# A Minibinder for a Chromobacterium Cystatin Domain

A phenylalanine stood on a loop near the start of the target, a cystatin domain-containing protein from Chromobacterium. Its ring lay between a leucine-bearing N-terminal segment and a largely hydrophobic set of strands, and a 76-residue minibinder covered this surface with its first and third helices. All structures described here were computed, and every effect on binding came from a calculation on the interface rather than from a measurement.

Target sequence: MSEQLLGGWSGFRPLNEQDRKVFHQATEGLLGVKYVPLAVSTQVVAGENFIFLASAEVVYPGAQPHLVAVYIFQPLGGKPPHVTRIENLRL

Starting binder sequence: DAEEKAMRILARLLAKFVLKFLKKGKIDSPEDREELKKELLEEGKKEGLDQIPNFEEIIDNMADVITDIVKEKKAQ

The predicted pose of the binder on its target:
């Protein structure tokens, strides 16, 4: 059941298999930082917008992970998804 | 865009409380769960999110997600 809260955005929820695939495909070309997705919200447009909560860790010894929002767009027609924005979540 | 701004606020709240309860070490008592919901409601109201239809349902879902994330991280 799809929840449409804010302009068609779902509430934050756990990732399903399709969400994990989208995240992996969009982030696999990003180097130097390891991203692990933790939760997702989606919005159906012509394609699909995603906001992932993720942990981000710069790849070097002693790095501490931090939380980011990773924005991804998945176009229609079997085209690959891509990151549109990464925002550090400051507390 | 007001909708995207609201989602950014929700993401910040999600991150804040994940970090808080990871530092605390667990979130499996009824008291911890009630504390989480109470604080989420308070913070959401400060940000104006209580004007959104289904605000309490949004907060309940957030609390569940935070609980799941904290439990998953502890299991590693």
């Amino acid at each position: 059941m799809s929840e449409q809260l804010l302009g068609g955005w779902s509430g934050f929820r756990p990732l399903n298999e399709q969400d994990r695939k989208v995240f992996h495909q969009a982030t696999e070309g990003l180097l130097g930082v390891k991203y692990v997705p933790l939760a997702v919200s989606t919005q159906v447009v012509a394609g699909e917008n995603f906001i992932f909560l993720a942990s981000a860790e710069v790849v070097y010894p002693g790095a501490q992970p931090h939380l980011v929002a990773v924005y991804i767009f998945q176009p229609l027609g079997g085209k690959p998804p891509h990151v549109t924005r990464i925002e550090n979540l400051r507390l | 865009d007001a909708e995207e701004k609201a989602m950014r606020i929700l993401a910040r709240l999600l991150a804040k409380f994940v970090l808080k309860f990871l530092k605390k070490g667990k979130i499996d008592s009824p008291e911890d769960r009630e504390e989480l919901k109470k604080e989420l409601l308070e913070e959401g109201k400060k940000e104006g999110l209580d004007q959104i239809p289904n605000f309490e349902e949004i907060i309940d879902n957030m609390a569940d997600v935070i609980t799941d994330i904290v439990k998953e991280k502890k299991a590693q």

Each candidate was made from the parent, meaning the best design up to that point, and was compared with it.

## Isoleucine 69 to valine

In the binder's third helix, isoleucine 69, which rested against target Leu38, was shortened to valine. The candidate scored below the parent.

Val69 still reached Leu38, but binder Leu10 lost its contact with the target's loop phenylalanine, Phe12. Removing a single carbon may have altered how the helices sat on the target.

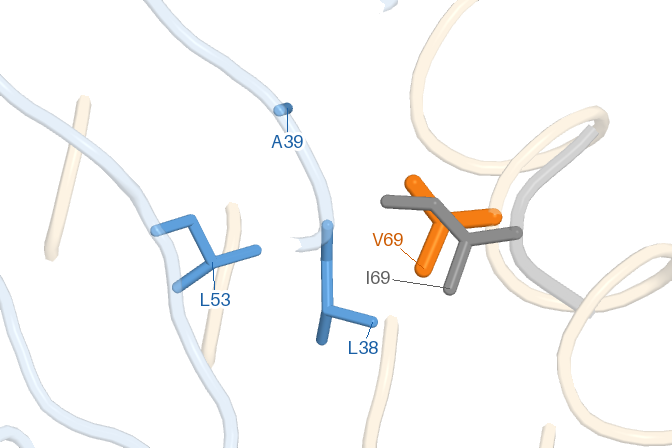
Isoleucine 69 (gray) to valine (orange), with target Leu38, Ala39 and Leu53 in blue. The close-ups each come from a single predicted structure, whose polar contacts are dashed; some don't hold up in repeat predictions, and the text doesn't count them.

## Alanine 15 to valine

Alanine 15, on the first helix against target Leu67 and Leu89, was changed to valine. Predicted binding was greatly reduced.

The binder could no longer be placed on the target with confidence. A plausible reading was that the helix approached these leucines too closely to admit a branched side chain.

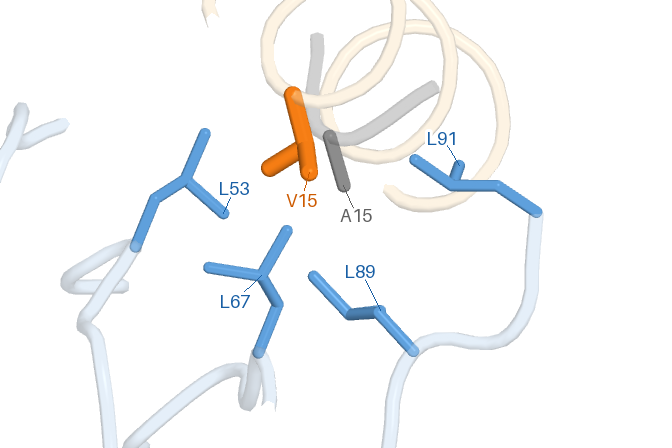
Alanine 15 to valine, with target Leu53, Leu67, Leu89 and Leu91.

## Glutamate 3 to histidine and isoleucine 52 to leucine

Glutamate 3, lying against target Leu6 and Gly7 at the start of the first helix, became histidine. Isoleucine 52, a loop residue that also touched Leu6, became leucine. The pair was predicted to improve binding, and this candidate became the parent.

Both new residues kept the old partners. Elsewhere, binder Asn61 gained a contact with target Gly11 and a hydrogen bond to the Phe12 backbone. Binder Val65 moved from target Arg13 to Phe12, while binder Leu10 and Ala11 lost touch with Phe12. The third helix may have settled more favorably, although neither mutation could be credited alone.

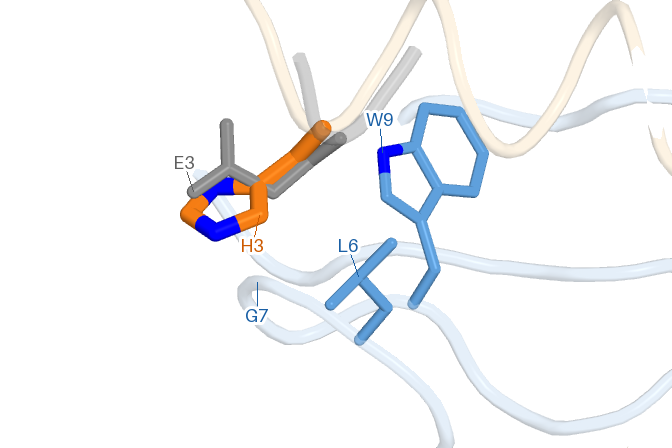
Glutamate 3 to histidine, with target Leu6, Gly7 and Trp9.

## Arginine 12 to leucine and asparagine 54 to leucine

Leucine replaced both the binder's arginine 12, which grazed target Leu89 from the first helix, and asparagine 54, a loop residue hydrogen-bonded to the backbone of target Leu5. This candidate scored far below the parent.

The new leucines lay against Leu89 and Leu5, respectively, and the hydrogen bond was gone. Binder Leu10 and Ala11 regained target Phe12, while Asn61 left target Gly11 and Val65 left Phe12. This partial reversal of the earlier shift may have outweighed the added hydrophobic contact.

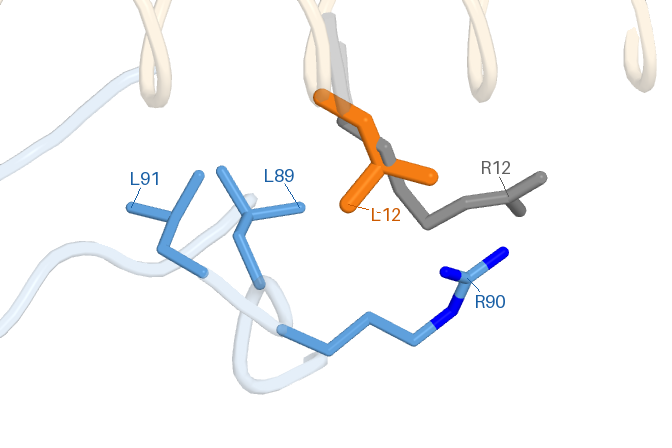
Arginine 12 to leucine, with target Leu89, Arg90 and Leu91.

## Arginine 8 to alanine and isoleucine 58 to serine

Arginine 8, on the first helix near the like charge of target Arg85, was mutated to alanine. Isoleucine 58, on the third helix against target Leu5, was mutated to serine. Together they were predicted to impair binding.

Ala8 only brushed target Tyr71 and Glu87, and Ser58 scarcely reached Leu5. Binder Glu4 picked up Tyr71, and Leu10 and Ala11 returned to target Phe12, but Asn61 and Val65 lost their hold on the target's Gly11 and Phe12 segment. Any relief of charge repulsion apparently failed to offset the lost packing.

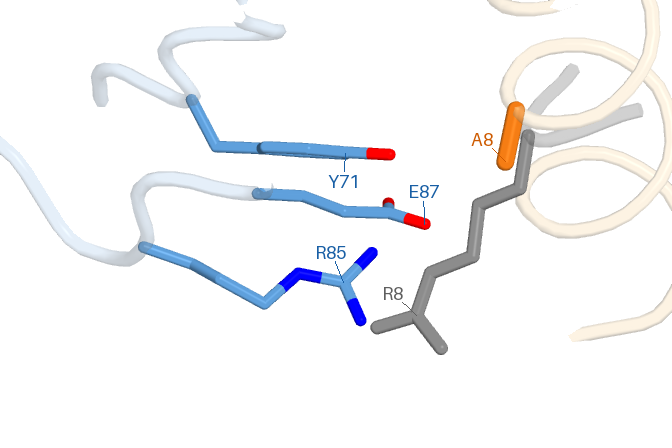
Arginine 8 to alanine, with target Tyr71, Arg85 and Glu87.

## Alanine 11 to isoleucine

Alanine 11, a first-helix residue that touched target Leu89 in the parent, was changed to isoleucine. Predicted binding was improved, and the mutation was carried forward alongside His3 and Leu52.

Ile11 kept Leu89 and also reached target Phe12, Leu53 and Ala69. The larger aliphatic side chain probably filled a hydrophobic hollow between the loop and the strands that a methyl group had left partly empty.

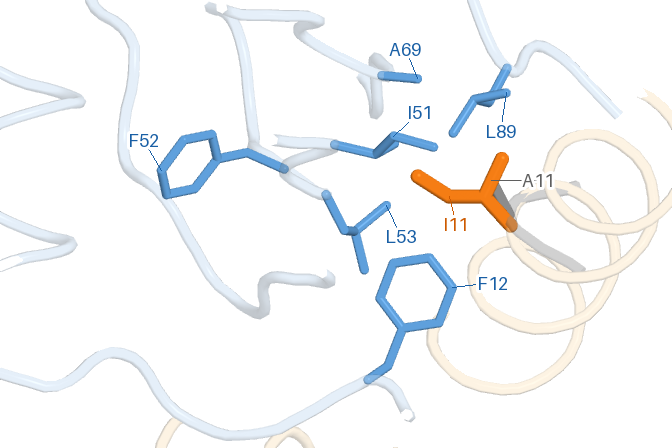
Alanine 11 to isoleucine, with target Phe12, Ile51, Phe52, Leu53, Ala69 and Leu89.

## Alanine 6 to asparagine

The binder's alanine 6, in glancing contact with target Leu6 from the first helix, became asparagine. Predicted binding was essentially unchanged, and the parent was retained.

Asn6 found no stable partner on the target, suggesting that this position contributed little to recognition.

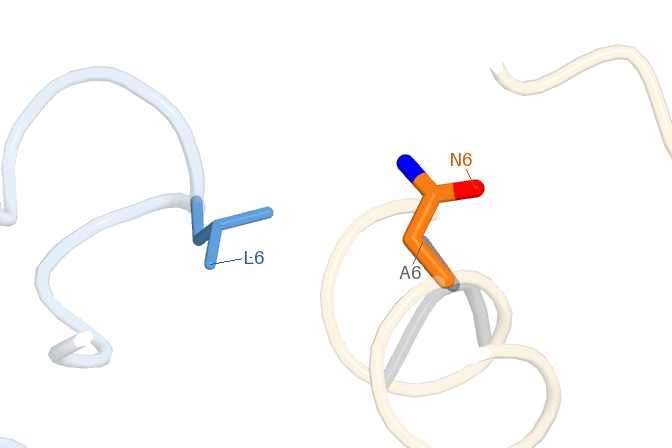
Alanine 6 to asparagine, with target Leu6.

## Leucine 19 to glutamine

Farther along the first helix, leucine 19, which lay on target Leu67, was changed to glutamine. The candidate scored about level with the parent and was not kept.

Gln19 still met Leu67, and binder Val18 joined it. Glutamine's methylene groups, helped by this neighbor, may have supplied enough nonpolar surface.

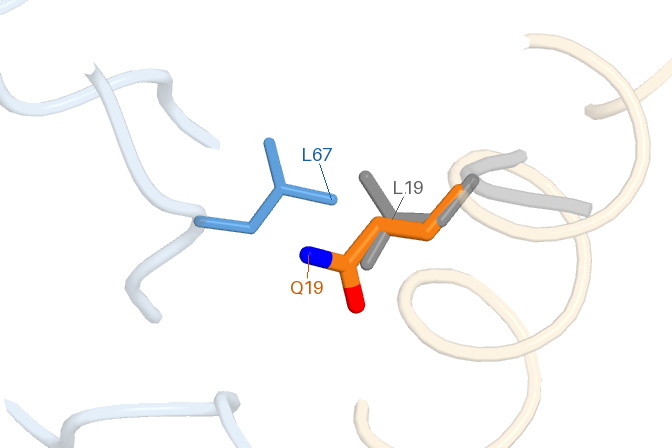
Leucine 19 to glutamine, with target Leu67.

## Alanine 15 to valine, with Ile11 present

The mutation of alanine 15 to valine recurred in the parent carrying Ile11, where the alanine still touched target Leu67 and Leu89. It was predicted to diminish binding sharply.

Again no reliable complex emerged. The extra packing one helical turn away had apparently created no room here.

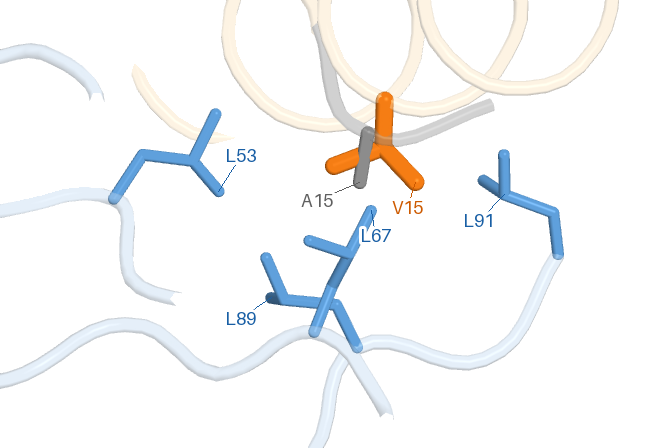
Alanine 15 to valine, shown among target Leu53, Leu67, Leu89 and Leu91.

## Glutamate 57 to isoleucine

Glutamate 57, on the third helix against target Leu5, was changed to isoleucine. Predicted binding stayed about the same, so the parent stood.

Ile57 retained Leu5, and binder Val65 gained target Arg13. Binder Asn61 lost target Leu5, Gly11 and its hydrogen bond to Phe12. That bond therefore seemed either dispensable or replaceable by other contacts.

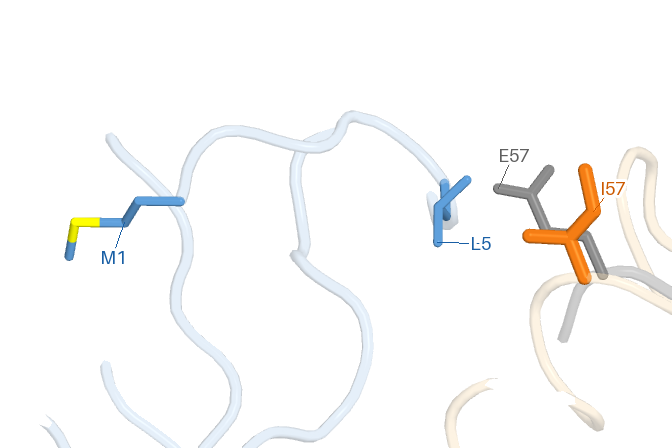
Glutamate 57 to isoleucine, with target Met1 and Leu5.

## Alanine 15 to tyrosine

Alanine 15, facing target Leu67 and Leu89, was next changed to tyrosine. The candidate scored far below the parent.

Its position on the target was too uncertain for contacts to be read. Since branched and aromatic replacements had fared alike, a lack of space was the simplest inference.

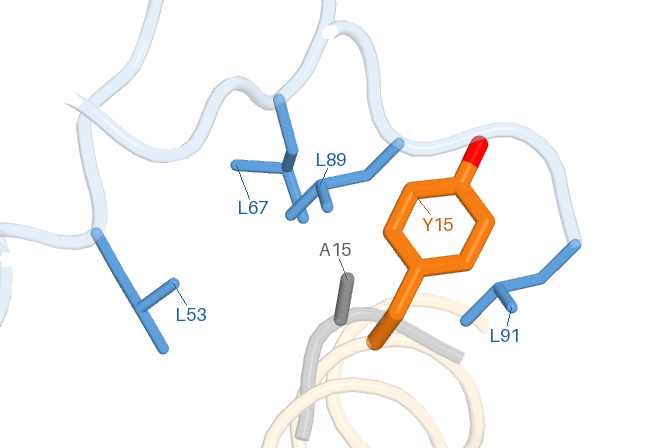
Alanine 15 to tyrosine, with target Leu53, Leu67, Leu89 and Leu91.

## Isoleucine 11 to tyrosine and isoleucine 69 to tryptophan

Isoleucine 11, set among target Phe12, Leu53, Ala69 and Leu89, became tyrosine, while isoleucine 69, on target Leu38, became tryptophan. The combination was predicted to impair binding severely.

The calculation gave no dependable arrangement of the chains. Either ring might have been too bulky for its site, and their effects could not be separated.

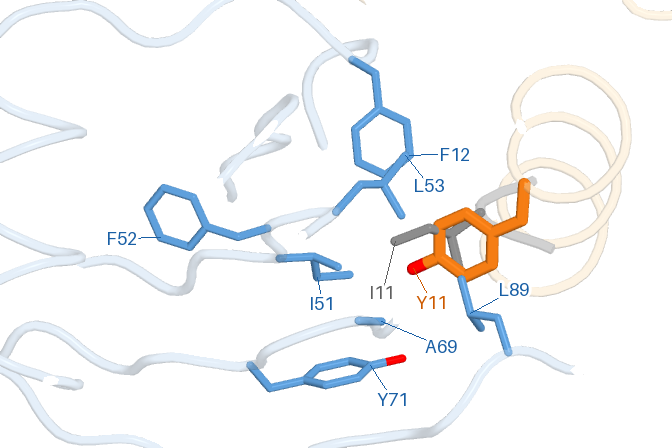
Isoleucine 11 to tyrosine, with target residues including Phe12, Leu53, Ala69, Tyr71 and Leu89.

## Lysine 16 to tyrosine and asparagine 54 to phenylalanine

Lysine 16, which touched target Leu91 from the first helix, was changed to tyrosine, and asparagine 54, hydrogen-bonded to the target's Leu5 backbone, to phenylalanine. Predicted binding hardly moved, and neither mutation was kept.

Tyr16 stayed on Leu91, and Phe54 exchanged the hydrogen bond for packing against Leu5. Target Leu6 gained binder Leu10 and Ile58 but lost Leu52, and binder Asn61 left target Leu5 and Gly11. Gains and losses may have balanced. This tolerance at position 54 cast suspicion on arginine 12 to leucine in the earlier pair, without isolating it.

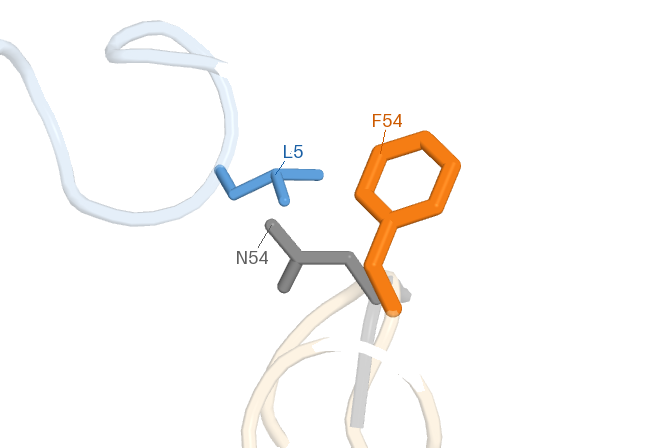
Asparagine 54 to phenylalanine, with target Leu5.

## Isoleucine 11 to histidine

Isoleucine 11, in contact with target Phe12, Leu53, Ala69 and Leu89, was mutated to histidine. Predicted binding was reduced by a wide margin.

No trustworthy complex was obtained. A flat, polar ring probably suited this hollow poorly, since the surrounding side chains offered its nitrogens no hydrogen-bond partners.

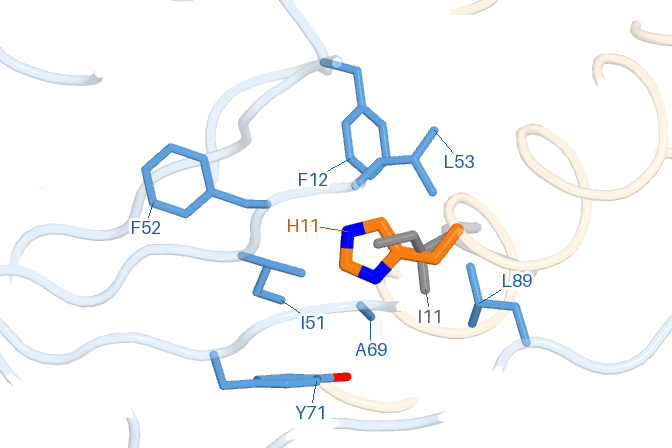
Isoleucine 11 to histidine, with target residues including Phe12, Leu53, Ala69, Tyr71 and Leu89.

## Asparagine 61 to tyrosine

Asparagine 61 of the third helix, which touched target Leu5 and Gly11 and hydrogen-bonded to the Phe12 backbone, became tyrosine. The mutation was predicted to diminish binding.

Tyr61 kept only Leu5, and binder Val65 gained target Arg13. The same Gly11 and Phe12 interactions had vanished without penalty on changing glutamate 57 to isoleucine, so their loss was an incomplete explanation. The ring's bulk beside the target loop may also have mattered.

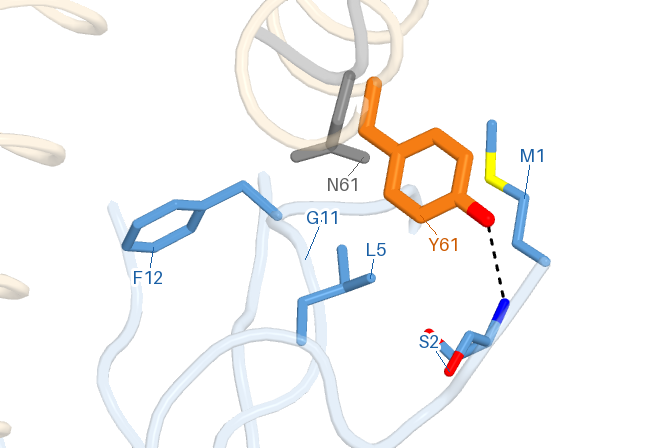
Asparagine 61 to tyrosine, with target Met1, Ser2, Leu5, Gly11 and Phe12.

## Isoleucine 58 to tryptophan and lysine 73 to valine

On the third helix, isoleucine 58, against target Leu5, became tryptophan, and lysine 73, just within reach of target Leu38, became valine. The candidate scored on a par with the parent, which was retained.

Trp58 spread over target Leu5, Leu6, Gly11 and Phe12, whereas Val73 had no lasting contact. Binder Glu4 formed a salt bridge with target Arg85, Met62 reached Phe12, and Asn61 lost Leu5. The contacts did not explain why this broader interface brought no predicted gain.

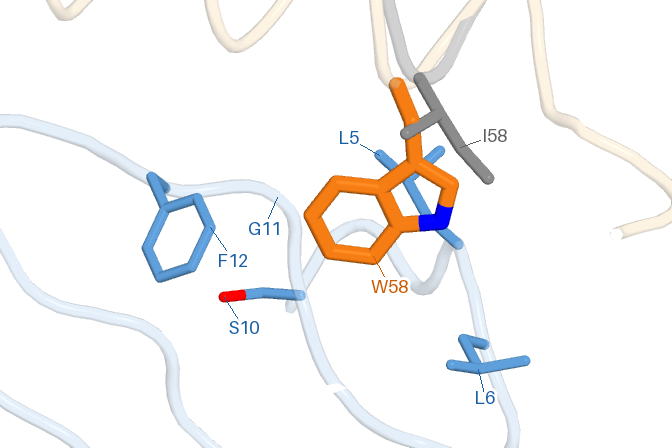
Isoleucine 58 to tryptophan, with target Leu5, Leu6, Ser10, Gly11 and Phe12.

## Arginine 8 to valine and leucine 14 to valine

Valine replaced both arginine 8 and leucine 14 on the first helix. In this parent Arg8 lay near target Arg85 and formed a salt bridge with Glu87, while Leu14 leaned on target Phe12 and Leu53. Predicted binding was reduced.

Val8 merely skimmed target Tyr71 and Glu87, and Val14 kept only a faint contact with Leu53. The lost salt bridge, the thinner packing or both could have been responsible.

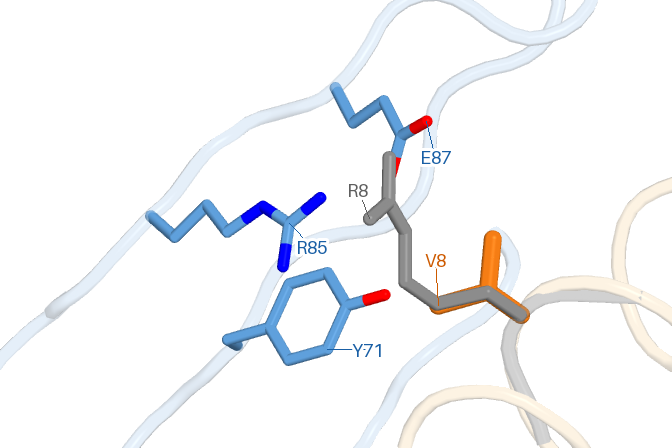
Arginine 8 to valine, with target Tyr71, Arg85 and Glu87.

## The resulting design

The best design combined glutamate 3 to histidine, isoleucine 52 to leucine and alanine 11 to isoleucine. It scored far above the starting binder, and its interface was predicted with confidence.

Final binder sequence: DAHEKAMRILIRLLAKFVLKFLKKGKIDSPEDREELKKELLEEGKKEGLDQLPNFEEIIDNMADVITDIVKEKKAQ

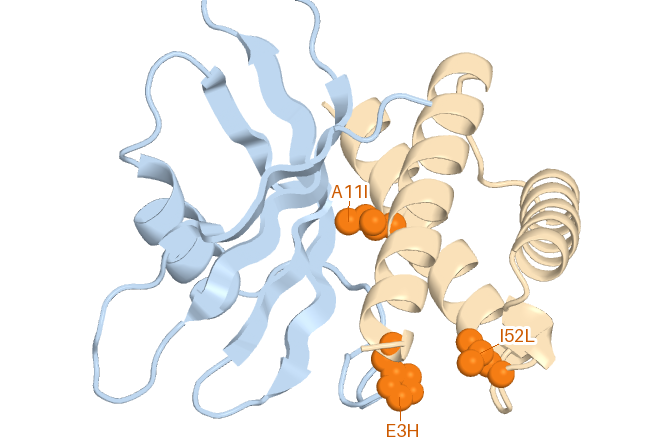
The final complex, with the target in pale blue, the binder in pale orange and the mutated side chains as orange spheres.

## What the target wanted from a binder

The predictions favored a hydrophobic first helix closely fitted to target Phe12 and the adjoining strands. Binder position 11 did best with the aliphatic bulk of isoleucine, and position 15 with the small methyl group of alanine. Met7, which was never varied, and Leu14 completed this face, while Arg8 paired with target Glu87.

Along the target's N-terminal segment, the favored binder carried His3 and Leu52, supported only as a pair, a hydrophobic residue at 58 and a compact asparagine at 61. Farther along the third helix, Val65 met target Phe12, and isoleucine was preferred to valine at 69. Binder positions 6, 19 and 57 tolerated the changes in polarity that were tried.

The predictions argued against enlarging binder position 15, placing a polar ring at 11 or putting tyrosine at 61. Paired mutations also cautioned, less specifically, against shortening the side chains at 8, 14 and 58 or replacing Arg12 with leucine. Added hydrophobic contact did not reliably improve predicted binding, and its clearest benefit came where an aliphatic side chain appeared to fill the hollow beside target Phe12.